User: The target is a DUF2116 family Zn-ribbon domain-containing protein from a Rikenellaceae bacterium, possibly just one domain.

Target sequence: MRTKKQTKCYCLECGTELTGRKGKKFCNTDCKNKYNNRKNQTIRRYKEETINRLSRNYEILESLLMEKLPNMGLKELNSLGFDDNCFTIRTKENHGHDTRCCFDISYDITSNKIFNIKRKSLTKD

Starting nanobody, numbered sequentially: QVQLVESGGGLVQPGRSLRLSCAASGYIFRILIMAWYRQAPGKQRELVASITSNGITNYADSVKGRFTISRDNGKNTVYLQMNSLKPEDTAVYYCNVGILKYWGQGTQVTVSS

Expert: All structures and binding outcomes here are computed and still need experimental confirmation.

User: Would I33F with G98R hurt how the binder sticks to the target?

Expert: Yes, it's predicted to hurt badly. In the parent, CDR1's Ile33 rests against the target's helical Glu59 and Ile60, while CDR3's Gly98 grazes target Glu67. The new design has no reliable docking position, perhaps because one or both larger side chains crowd the interface.

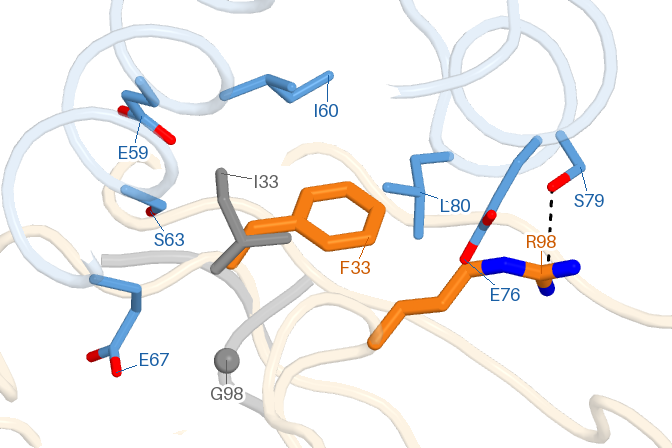
I33F and G98R near target Glu59, Ile60 and Glu67, with old side chains gray, new ones orange and target residues blue. Here and below, any dashes link polar atoms that lie close in one sampled model; a bond that most other predictions lack is treated as absent in the text.

User: Is the design with L32E and S50R a poorer binder than the parent?

Expert: Yes, far poorer in the predictions. The binder's Leu32 lay against target Glu62, Ser63 and Met66, and CDR2's Ser50 hydrogen-bonded to target Leu80's backbone. No convincing complex emerges now. Glutamate may repel Glu62, and arginine may not fit serine's space.

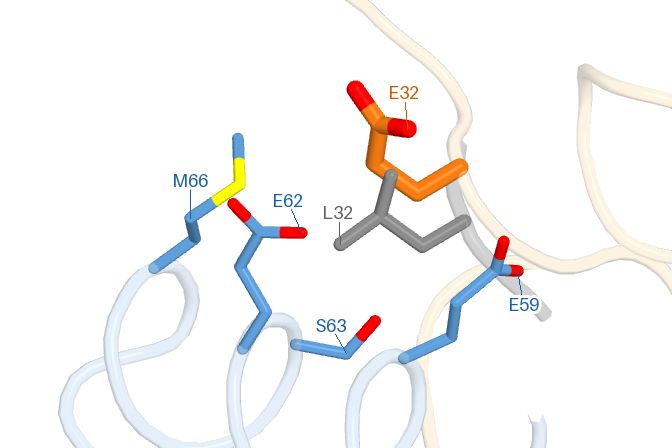
L32E with target Glu59, Glu62, Ser63 and Met66.

User: Does G98R with Y102R improve binding?

Expert: No, a large regression is predicted. Both CDR3 positions only brushed target Glu67. Arginines might seem to suit that acidic neighbor, but the binder's placement becomes uncertain, and the contacts don't reveal why.

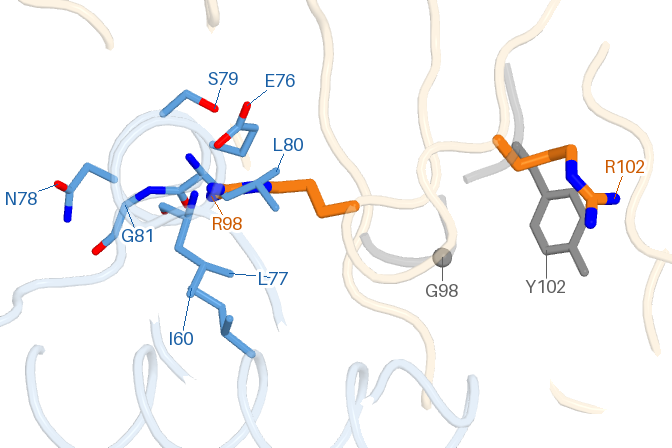
G98R and Y102R laid onto the parent's pose, with target Ile60 and Glu76 through Gly81.

User: Is complex formation favored or disfavored by I28T?

Expert: Favored, by prediction, so this becomes the parent. Neither isoleucine nor threonine at this CDR1 position touches the target consistently. Elsewhere, binder Tyr27 gains a hydrogen bond to target Glu67, Phe29 meets target Met66 and Ile56 meets target Arg56, while Leu100 leaves target Leu80. The benefit seems indirect, perhaps from the loop settling differently.

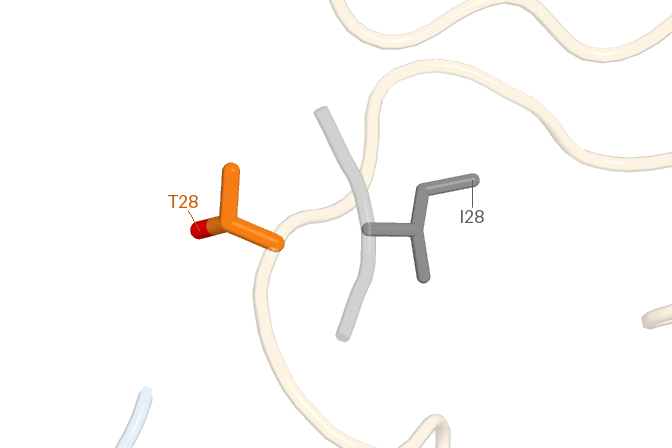
I28T, with no target residue close enough to draw.

User: Will I33T with G98L let the binder engage more strongly?

Expert: No, much less strongly, as modeled. Binder Ile33 contacted target Ile60 and made a backbone hydrogen bond to Glu59, while Gly98 skimmed target Glu67 and Leu69. The design no longer docks dependably. Threonine offers Ile60 less hydrophobic surface and leucine needs more room than glycine, so either could be responsible.

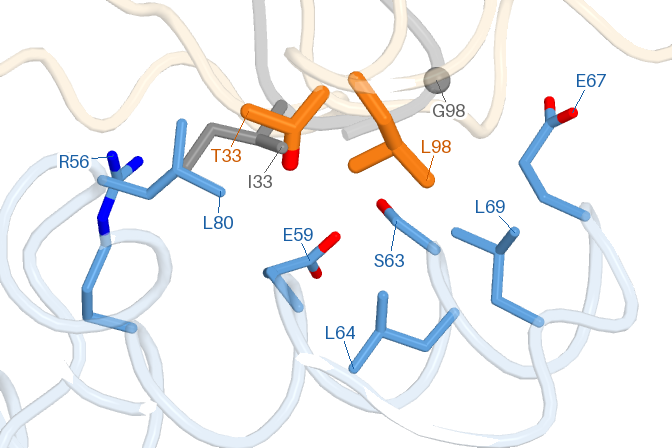
I33T and G98L near target Glu59, Glu67 and Leu69.

User: Does Y27F with I99L raise, lower or preserve binding?

Expert: It lowers predicted binding sharply. Without tyrosine's hydroxyl, binder position 27 loses its hydrogen bond and steady contact with target Glu67. In CDR3, Leu99 keeps isoleucine's contacts with target Ser63, Leu64 and Leu80 but misses Ile60. Binder Leu32 and Ile33 also lose interactions with target Glu59. Both substitutions look conservative, yet each seems to remove something specific.

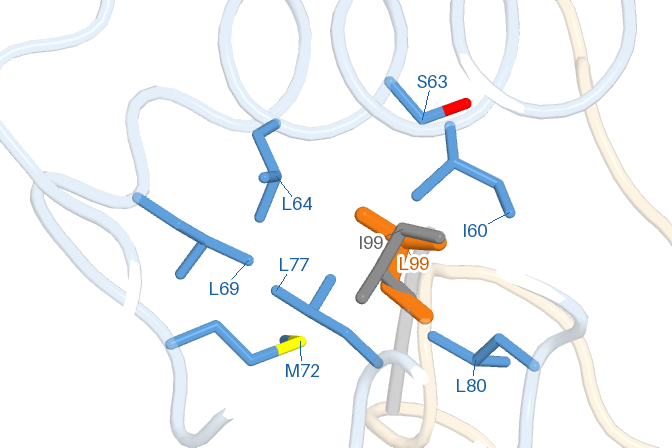
I99L among target Ile60, Ser63, Leu64 and Leu80.

User: Would L32K with A35L hurt binding?

Expert: Yes, severely, the predictions say. Binder Leu32 covered target Glu59, Glu62 and Met66, and nearby Ala35 just reached target Leu80. Although lysine complements the glutamates' charge, no trustworthy arrangement results. Leucine's shape may matter more at 32, or position 35 may lack room.

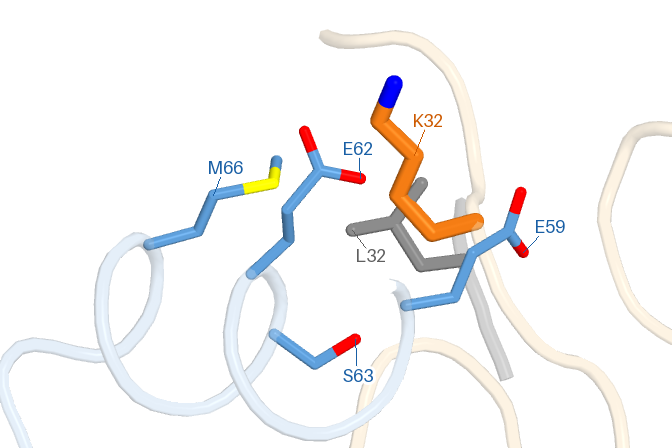
L32K with target Glu59, Glu62, Ser63 and Met66.

User: Is the design with L32N and K101Y a poorer binder?

Expert: Yes, it's expected to be much poorer. Binder Asn32 still touches target Glu59 and hydrogen-bonds to Glu62, but gives up Met66. In CDR3, Lys101 made a salt bridge and a hydrogen bond with target Glu67, whereas tyrosine only grazes Glu67 and Leu69. Binder Ile33's bond to Glu59 also goes. One new hydrogen bond apparently cannot repay these losses.

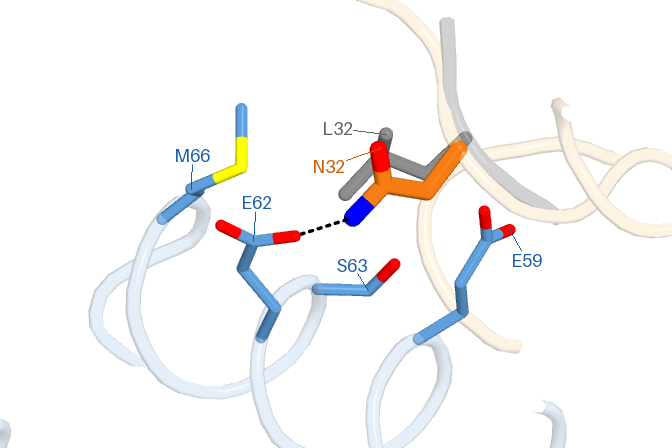
L32N with target Glu59, Glu62, Ser63 and Met66.

User: Does S53N with L100T represent an improvement?

Expert: No, a major predicted regression. CDR2's Ser53 held target Glu59 through both backbone and side chain; asparagine keeps only the backbone bond. In CDR3, Thr100 touches target Met72 instead of Glu76. Binder Asn54 gains a bond to Glu59, but Leu32 and Ile33 lose their interactions with it, and Ile99 leaves target Ile60. The grip on this helix seems to loosen.

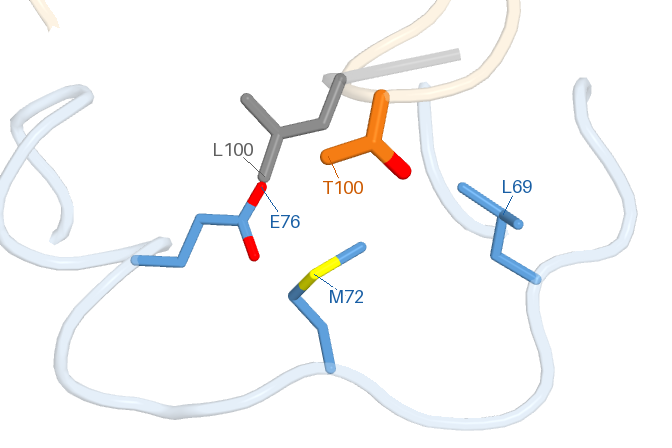
L100T with target Leu69, Met72 and Glu76.

User: Is complex formation favored or disfavored by S53T?

Expert: Neither; predicted binding is about the same, so the parent stays. Threonine keeps both hydrogen bonds to target Glu59 and adds some packing against it, while binder Ile99 picks up target Met72. Either small hydroxyl side chain appears to serve.

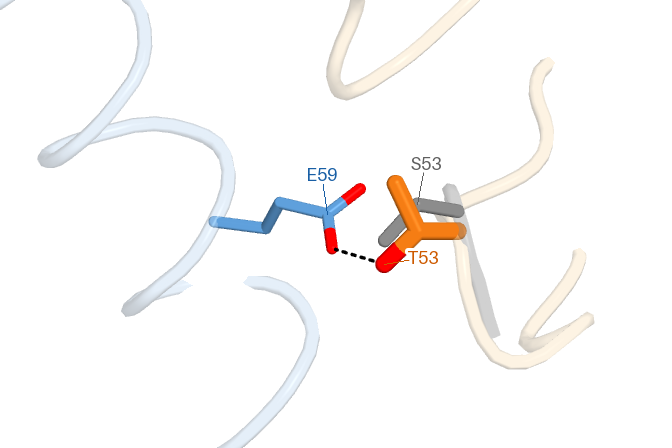
S53T beside target Glu59.

User: Will N58I with G98S make the binder engage more strongly?

Expert: No, less strongly, by prediction. CDR2's Asn58 hydrogen-bonded to target Ser79's backbone and touched Leu80 and Gly81. Isoleucine cannot make that bond and contacts target Arg56 instead. Binder Ser50 likewise trades Leu80's backbone for Arg56. Binder Ser98 gains a hydrogen bond to target Glu67, apparently too little to offset the loosened hold around Leu80.

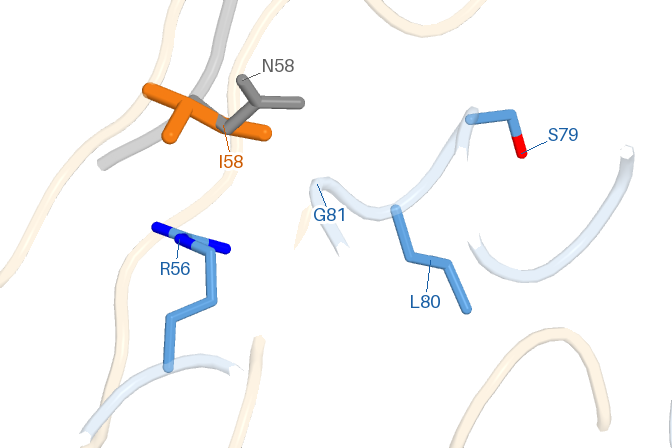
N58I with target Arg56, Ser79, Leu80 and Gly81.

User: Does R30W raise, lower or preserve binding?

Expert: It lowers computed binding greatly. CDR1's Arg30 only skims target Glu59, Glu62 and Met66, yet with tryptophan the binder finds no dependable position. A bulky, rigid ring may fit poorly along this acidic edge.

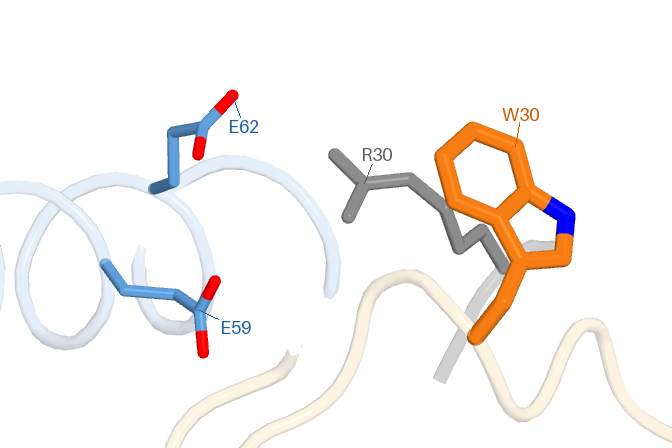
R30W laid onto the parent's pose, with target Glu59 and Glu62.

User: Would L32Y with G98D hurt binding?

Expert: Yes, it's predicted to hurt greatly, leaving no credible complex. Tyrosine may be too large for binder Leu32's seat on target Glu59, Glu62 and Met66. Aspartate also puts negative charge where Gly98 bordered target Glu67. Their effects can't be separated.

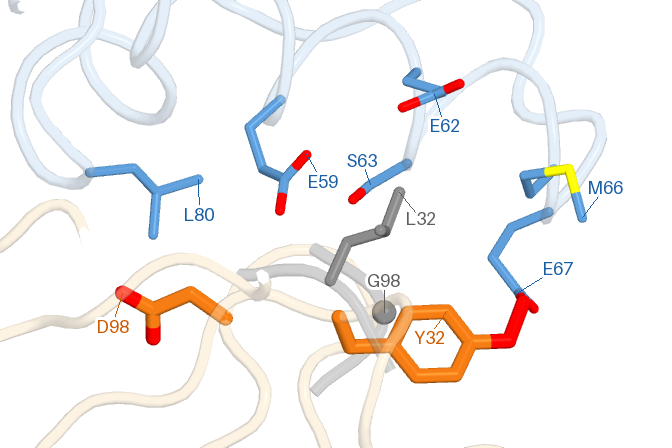
L32Y and G98D near target Glu59, Glu62, Met66 and Glu67.

User: Is the R30Q design a poorer binder?

Expert: No, it's predicted to be equivalent, and the parent keeps arginine. Glutamine brushes only target Met66, dropping the faint contacts with Glu59 and Glu62. Positive charge seems dispensable here, which suggests tryptophan's problem is its bulk or hydrophobicity.

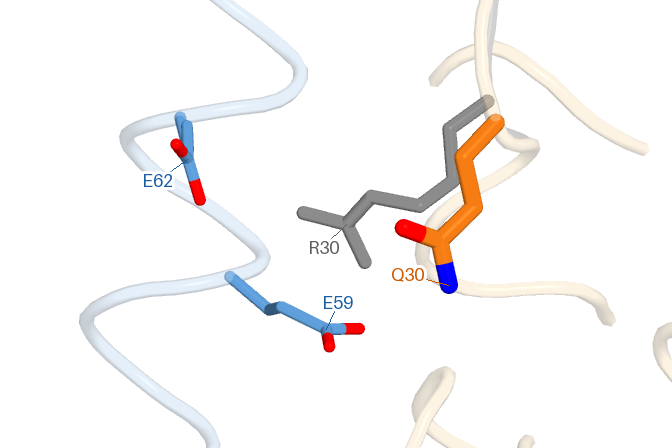
R30Q with target Glu59 and Glu62.

User: Does F29R with G98N improve binding?

Expert: Yes, an improvement is predicted, and both substitutions join the parent. CDR1's Arg29 keeps phenylalanine's packing against target Met66, adding a hydrogen bond to its backbone and a salt bridge to Glu67. Binder Asn98 lightly touches target Ser63, Met66 and Glu67. Binder Leu100 shifts from target Glu76 to Glu67, Lys101 shifts its packing from Glu67 to Leu69, and Ile33 loses its bond to Glu59. Arginine's long stem and charged tip plausibly suit this site, though neither substitution is tested alone.

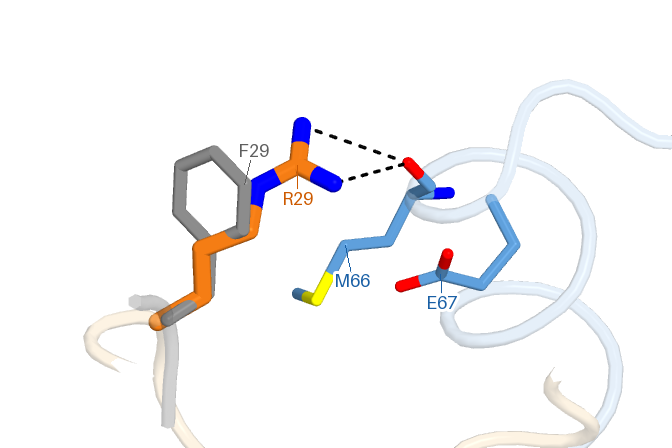
F29R with target Met66 and Glu67.

User: Is complex formation favored or disfavored by T52V?

Expert: Strongly disfavored, as modeled. CDR2's Thr52 sat against target Arg56 and Glu59; valine retains only Arg56. Binder Thr57 loses its backbone bond to Arg56, and Arg30 loses the salt bridge it makes with target Glu62 in this parent, though Asn98 gains a bond to target Ser63. Valine is nearly threonine's shape, so the hydroxyl probably matters between these charged residues.

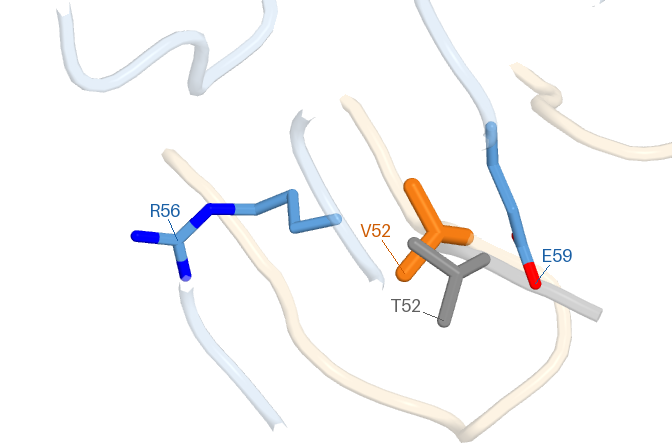
T52V with target Arg56 and Glu59.

User: Will T52M with N98T let the binder engage more strongly?

Expert: No, far less strongly in the predictions. Binder Met52 touches target Arg56 and Glu59 and reaches Ile60, while Thr98 settles against target Glu67. Binder Asn54 gains a bond to Glu59, but Leu32 leaves that residue, Ile56 leaves target Asn52, and Arg30's salt bridge breaks. Extra reach may not replace the hydroxyl at 52, although Thr98 could share the blame.

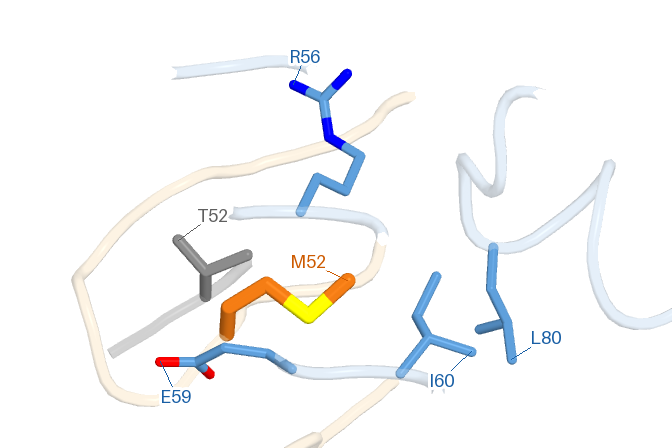
T52M with target Arg56, Glu59, Ile60 and Leu80.

User: Which design is best overall, and what does this target want?

Expert: The best carries I28T, F29R and G98N. It is predicted to bind far better than the start, with moderate confidence in its interface.

Final sequence: QVQLVESGGGLVQPGRSLRLSCAASGYTRRILIMAWYRQAPGKQRELVASITSNGITNYADSVKGRFTISRDNGKNTVYLQMNSLKPEDTAVYYCNVNILKYWGQGTQVTVSS

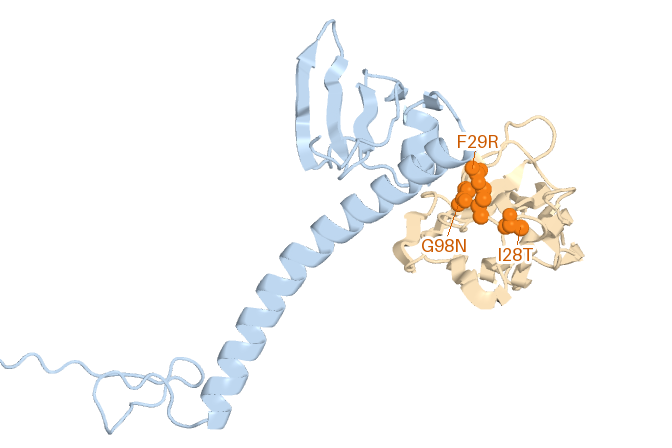
The final complex, with the target pale blue, the binder pale orange and side chains that differ from the start as orange spheres.

The predictions favor a binder combining hydrophobic packing with well-placed polar groups. In CDR1, Tyr27 and Arg29 hold target Glu67, while aliphatic Leu32 and Ile33 cover target Met66 and Ile60. Thr28 seems to help indirectly. In CDR2, threonine at 52 and serine or threonine at 53 suit target Glu59, while small, polar Ser50 and Asn58 bond to the backbone of target Leu80 and Ser79. In CDR3, Ile99 nestles against target Leu64, Leu69, Met72 and Leu80.

The clearest things to avoid are tryptophan at binder position 30 and valine at 52. Replacing Leu32 or Ile33, or putting a bulky or charged residue at 98, also accompanies large predicted losses, though always alongside another substitution.